Engineer: The target is a Saprospiraceae protein containing a type IV restriction endonuclease Mrr domain, and the binder is a 67-residue minibinder.

Target: MMESVALPMSKDDDLIKKILDSFVSRGGYTEVKANIDGFETPSALSNKESEDRVVPDITALKRNGRWYIEVVRKDGEVERTVSKWKLLSMLGKARNGGLILMAPSGQYAFAERLTKKHDIHCKIVKM

Starting binder: SELDEDEIDREAKANGGVTLSELIAAGFTAPDPDDDDPDFTLRSLVRANPDNPAEVLRLIAKLFGLQ

This is the structural model for those sequences.
Amino acid sequence: MMESVALPMSKDDDLIKKILDSFVSRGGYTEVKANIDGFETPSALSNKESEDRVVPDITALKRNGRWYIEVVRKDGEVERTVSKWKLLSMLGKARNGGLILMAPSGQYAFAERLTKKHDIHCKIVKM
Amino acid sequence: SELDEDEIDREAKANGGVTLSELIAAGFTAPDPDDDDPDFTLRSLVRANPDNPAEVLRLIAKLFGLQ
């Protein structure tokens, strides 16, 4: 039987899987949700009148804190990225956790500059 | 002191922004929907940012292109 044909898995999906298999699995996290096939989808910010959703890459609990774990992406919508990261940082802080940015090779400086420029409280971890 | 949601909404409206009342009426849900109050996380987030509660509303508006 031919394997089902699916859309090509994005680089983001591969990165999320890598984070789940390493950083998350070894980090003492529970109630792990992730925006990839095979995991429960994280709760999204959305409204009922549109299809627009803001879905975190990964959410998890550690020591009663809620953590938002995001893959750093260099794309053309920097203002949306900043708004998402600020919001997730605030959501995590409100729940005794925070925002963690997982920076693939070559993306650490981008994440560092952007978060410093916009005063985003987070941890940045090289992948 | 407790946060005055009417004052937050007046300030947001005065700056041409989306109000908390409008987001709740539109049925916005947030990433932590684990209680019986569908707008609880929005209110919690505003309460957790007492120095600039309107910033939460501005971030949501930017993310959804409402401004």

What is the site like?

Analyst: A target helix presents hydrophobic L87, M90 and L91 among basic residues, beside a loop running through L45, S46 and N47. The binder lays its fourth helix and a long loop across both. Every structure and binding effect here is a computational prediction, not a measurement.

Engineer: What does D32N do in the binder's loop?

Analyst: Predicted binding is unchanged. Neutral N32 gives up salt bridges to target R66 and R95 and makes a backbone hydrogen bond with S43. Binder D37 picks up R95, which may compensate.

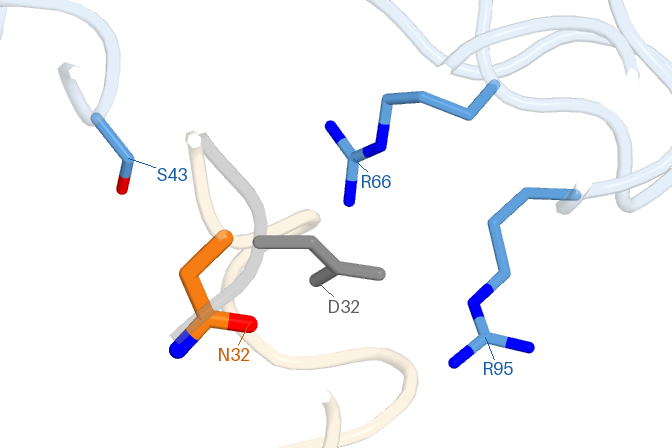
D32N beside target S43, R66 and R95, with the old side chain gray, the new one orange and target residues blue. Here and below, any dashes link polar atoms that lie close in one sampled model; only those that persist from model to model count as bonds in the text.

Engineer: And I60L, in the fourth helix?

Analyst: It is expected to hurt. Isoleucine rests against target L45, whereas leucine meets L87 instead. Binder R58 also comes near target K86, so repulsion between positive charges may add to the cost of losing L45.

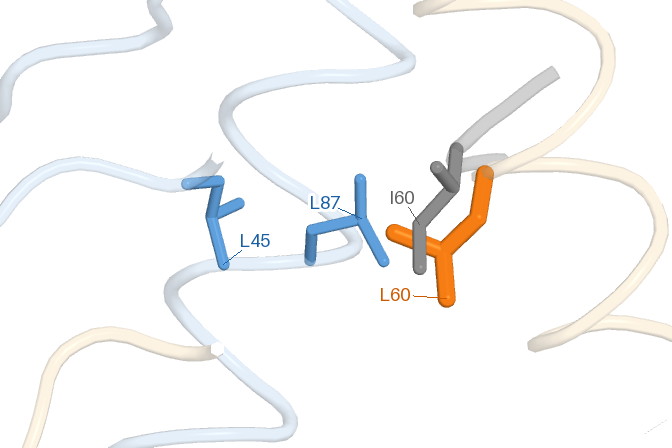
I60L with target L45 and L87.

Engineer: What about F64I, further along that helix?

Analyst: It comes out level in the prediction. Isoleucine loses the ring's contacts with target D52 and V54, but keeps L45 and S46 and adds a backbone hydrogen bond with N47, apparently an even trade.

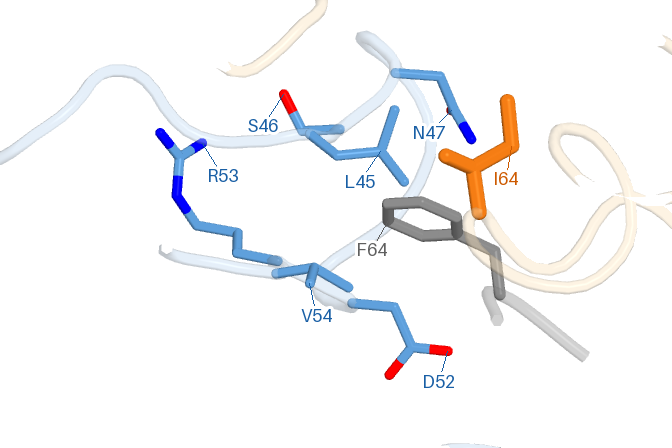
F64I among target L45, S46, N47, D52 and V54.

Engineer: Does F28Y in the loop matter?

Analyst: No real difference is expected. Phenylalanine touches target S46 and N47, tyrosine only N47, and the added hydroxyl finds no hydrogen-bond partner on the target. The starting design remains the current lead.

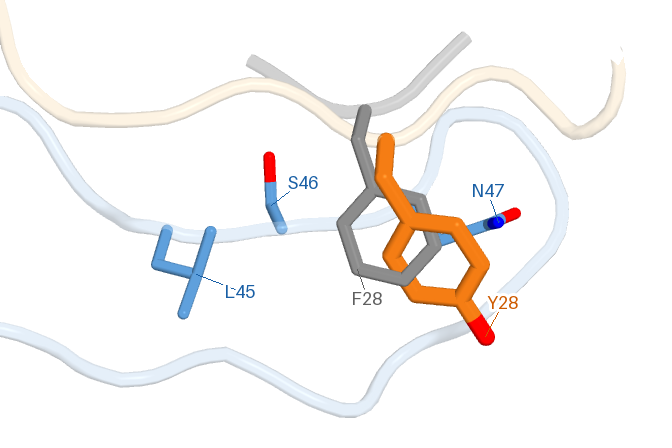
F28Y near target L45, S46 and N47.

Engineer: How does G27Y+S44E fare?

Analyst: This variant is expected to be a weaker binder. Loop residue G27 only grazes the target, while Y27 lies against N47 and bonds to K48's backbone. In the third helix, previously unengaged position 44 gains a salt bridge to target R95. However, the binder shifts, and its P31 loses target L45 and L91. Either change could be responsible.

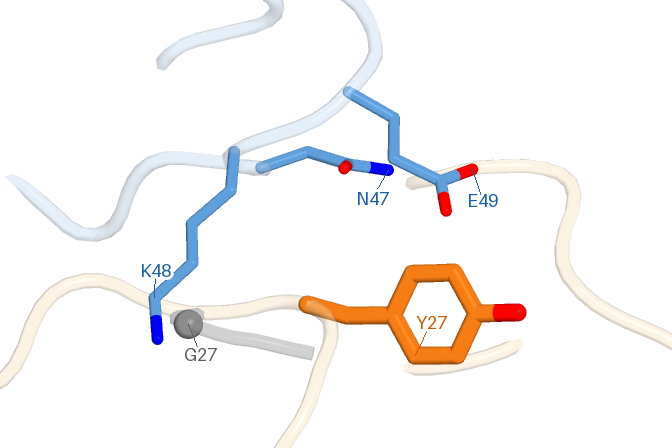
G27Y near target N47, K48 and E49, with the old binder overlaid on the new pose.

Engineer: What happens with A30Y, also in the loop?

Analyst: Predicted binding stays about the same. Alanine hardly reaches the target, whereas tyrosine covers S43, A44, L45 and L91. Binder P31 loses those same two leucines, so the ring seems largely to replace existing packing.

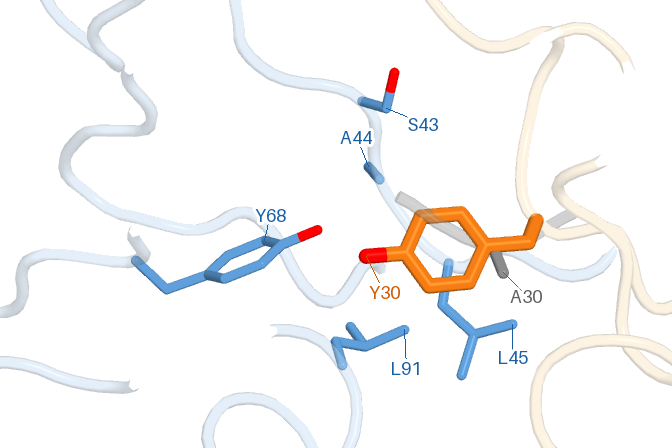
A30Y with target S43, A44, L45 and L91.

Engineer: And F28I+L63W?

Analyst: Predicted binding is greatly improved, making this the current lead. In the fourth helix, W63 keeps leucine's contacts with target V54, K84 and L87, drops S83 and lies against R80. A broad indole suits hydrophobic side chains and the long carbon stems of lysine and arginine. I28 retains only target N47. Elsewhere, binder F40 reaches target L91 and A94, and D35 replaces D32 as R95's partner. Tryptophan is a plausible contributor, but neither change appears alone.

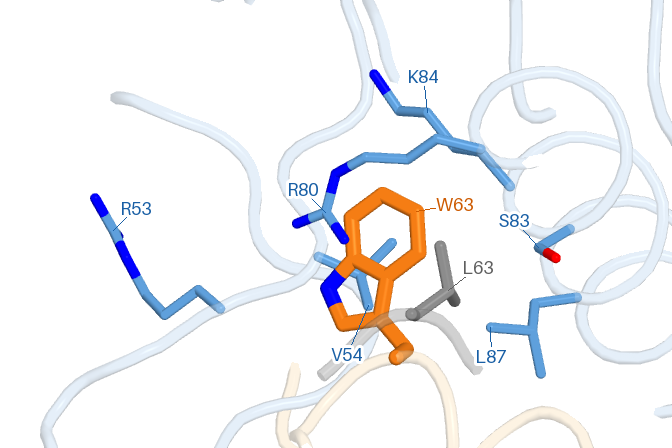
L63W among target V54, R80, S83, K84 and L87.

Engineer: What does A30K+A48N do to that design?

Analyst: It comes out behind in the prediction. In the current lead, A30 sits against target L45, while the charged K30 merely brushes S46. N48, in the third helix, keeps alanine's contact with target A94, but binder F40 loses it. Polar groups may suit these nonpolar neighbors poorly, though the two effects cannot be separated.

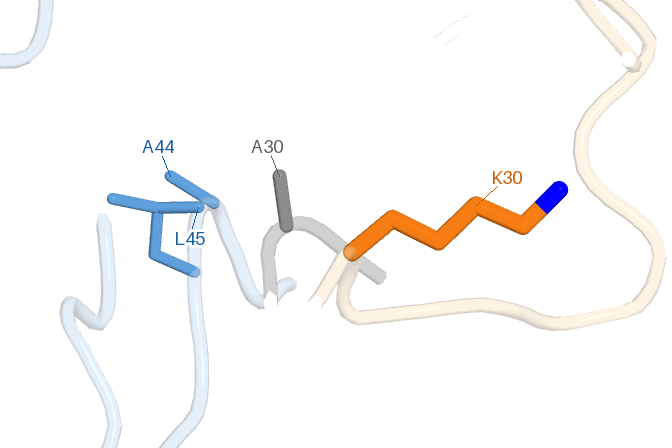
A30K beside target A44 and L45.

Engineer: How about N49H, just past the third helix?

Analyst: It is expected to help, and joins the current lead. Asparagine simply touches target M90. Histidine keeps that contact, hydrogen-bonds to M90's backbone and reaches K93. Its ring offers both a flat surface and polar nitrogens, which likely suits this partly polar spot.

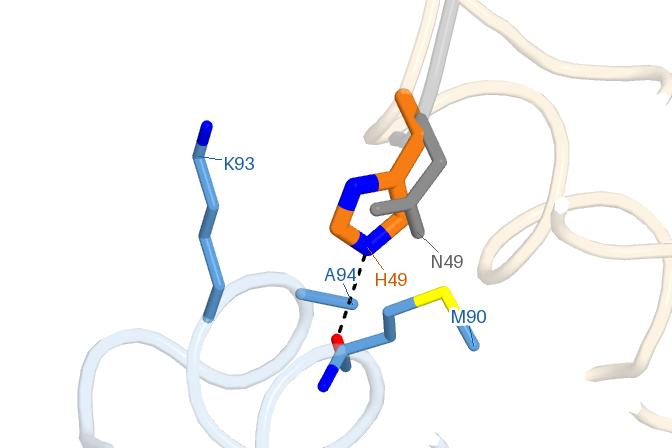
N49H with target M90, K93 and A94.

Engineer: What is the effect of G27T?

Analyst: Predicted binding is reduced. Threonine preserves the backbone hydrogen bond that glycine now makes with target K48, and adds packing and a hydrogen bond at E49. Those contacts don't explain the loss. Perhaps the loop needs glycine's backbone freedom, which would also fit the earlier variant containing G27Y.

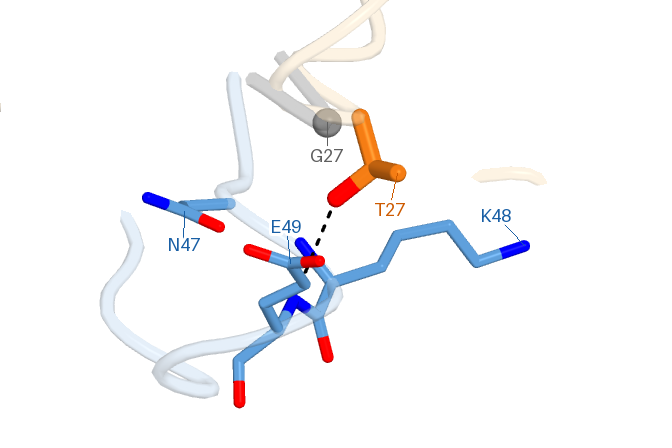
G27T beside target N47, K48 and E49.

Engineer: And L45F, in the binder's third helix?

Analyst: The prediction is a draw. Phenylalanine keeps leucine's contacts with target M90 and L91 and adds target L45 and A94, while binder L59 loses M90. Extra bulk seems to fit without benefit, so leucine stays.

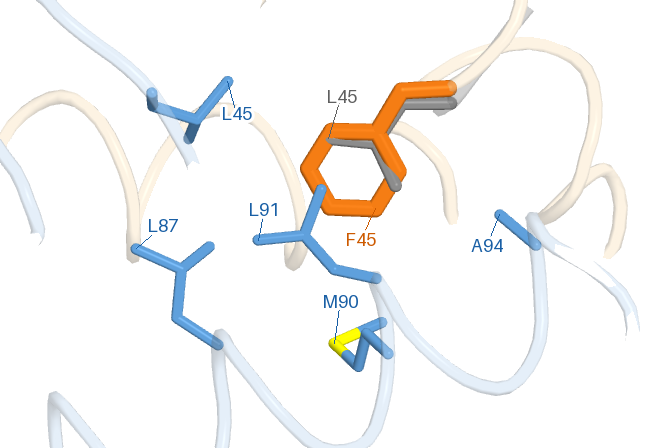
Binder L45F among target L45, L87, M90, L91 and A94.

Engineer: What about F64M?

Analyst: It is expected to hurt badly. In the current lead, F64 touches target L45, S46, N47, D52 and V54. Flexible methionine gains R53 but loses L45 and V54, the two hydrophobic partners that probably anchor the ring.

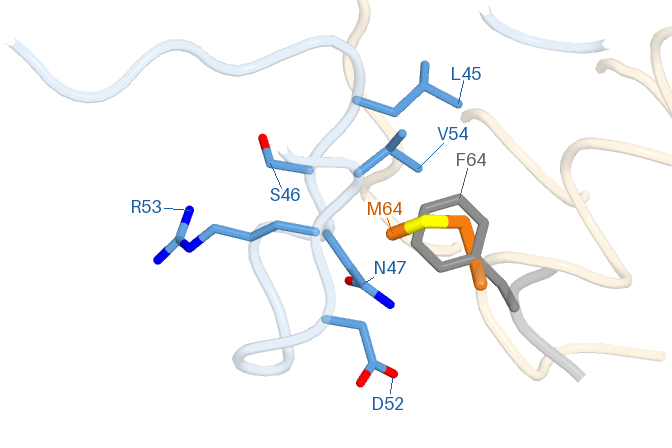
F64M with target L45, S46, N47, D52, R53 and V54.

Engineer: And F64V?

Analyst: This variant falls far behind in the prediction. Valine only skims target L45 and N47, and is probably too short to fill the ring's place. Isoleucine, tolerated in the starting design, is one carbon larger and holds on to L45.

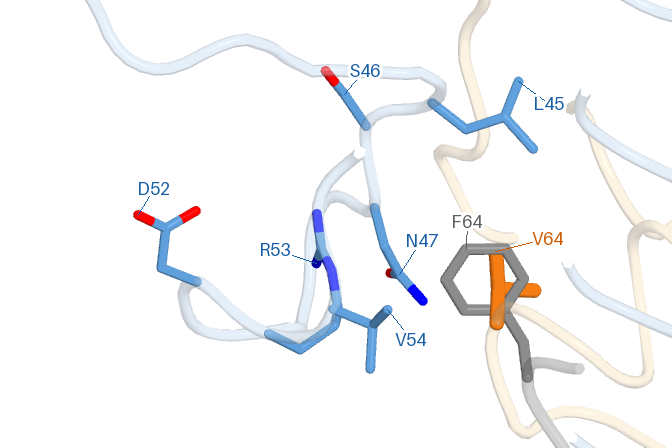
F64V near target L45, N47, D52 and V54.

Engineer: How does D34A+F64Y come out?

Analyst: It is expected to be a much weaker binder. Loop position 34 scarcely touches the target either way. Y64 keeps only target S46 and N47, the binder shifts, and its G27 and T29 lose their backbone bonds to K48 and S46. Losing target L45 echoes methionine and valine, so I suspect the hydroxyl fits poorly, but D34A may contribute.

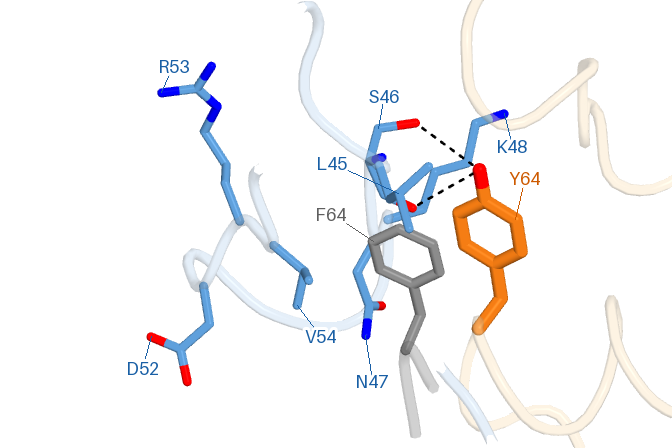
F64Y among target L45, S46, N47, K48, D52 and V54.

Engineer: What does P31K do in the loop?

Analyst: It comes out ahead in the prediction and is carried into the current lead. Proline touches target A44, yet lysine has no lasting target contact, so direct contacts don't explain the gain. Binder D32 forms a salt bridge with target K33 and W63 bonds to R53's backbone, although binder D34 nears the like-charged target E40. Removing proline's rigid ring may let the loop settle differently.

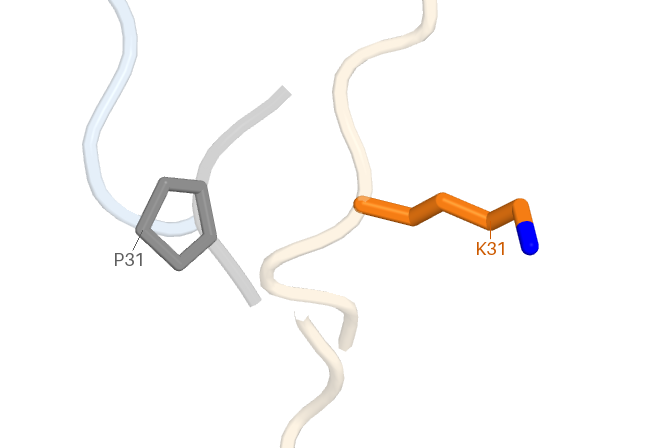
P31K, with the old binder overlaid on the new pose and no target residue near enough to draw.

Engineer: And H49L+K62N?

Analyst: The pair is expected to hurt. L49 touches target M90, K93 and A94 but cannot make histidine's hydrogen bond. In the fourth helix, N62 loses lysine's salt bridge to target E79 and just grazes S83. Binder D36 also loses target L61 and R95, and F40 loses L91. Each change removes a polar link, so the cost cannot be assigned to one.

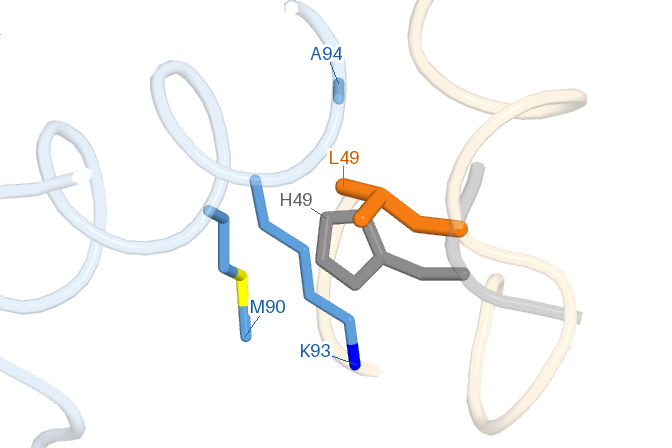
H49L beside target M90, K93 and A94.

Engineer: What about L45P in the binder?

Analyst: Predicted binding is sharply reduced, and no reliable placement on the target emerges. Leucine lies against target M90 and L91. Proline is shorter and lacks the backbone NH that a helix uses, so it may disrupt both that packing and the third helix itself.

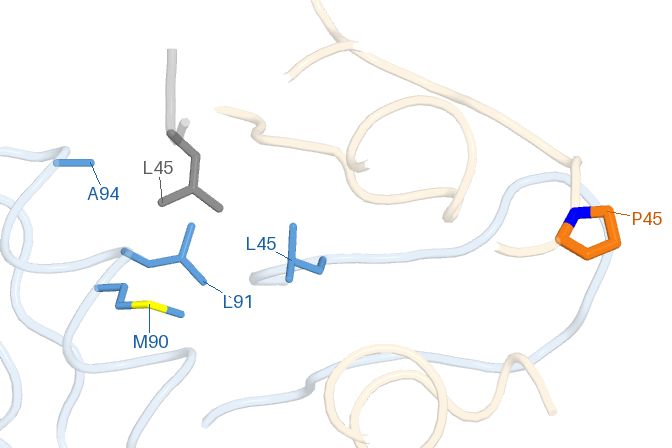
Binder L45P near target L45, M90, L91 and A94, with the variant overlaid on the earlier design's pose.

Engineer: Which design is best overall?

Analyst: The one carrying F28I+P31K+N49H+L63W. It is expected to be a much stronger binder than the start, and its interface is confidently predicted.

Final binder: SELDEDEIDREAKANGGVTLSELIAAGITAKDPDDDDPDFTLRSLVRAHPDNPAEVLRLIAKWFGLQ

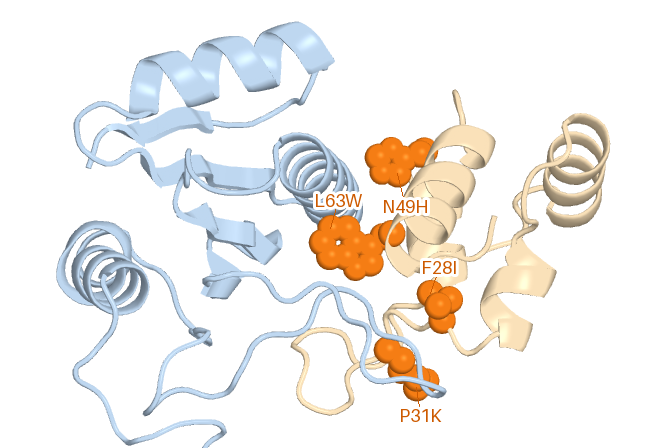
The final complex, with the target pale blue, the binder pale orange and side chains that differ from the start as orange spheres.

Engineer: So what does this target want from a binder?

Analyst: The predictions favor hydrophobic cover for target L45, V54, L87, M90 and L91. On the binder, that means a large nonpolar residue at 64 that reaches target L45, preferably phenylalanine, with isoleucine rather than leucine at 60, and leucine or phenylalanine at 45. F40 and L59 add to the cover. Tryptophan at 63 is favored together with I28.

Around that core, they favor histidine at 49 for target M90's backbone, lysine over proline at 31, and glycine at 27, which with T29 bonds to the target loop's backbone. The best design also pairs acidic D35 and D36 with target R66 and R95, and K62 with E79, though their individual worth is unproven.

They argue against methionine or valine at 64, proline at 45 and threonine at 27, and less certainly against tyrosine at 64 or polar residues at 30 and 48. Added contacts alone are not enough, especially when they displace ones the binder already makes.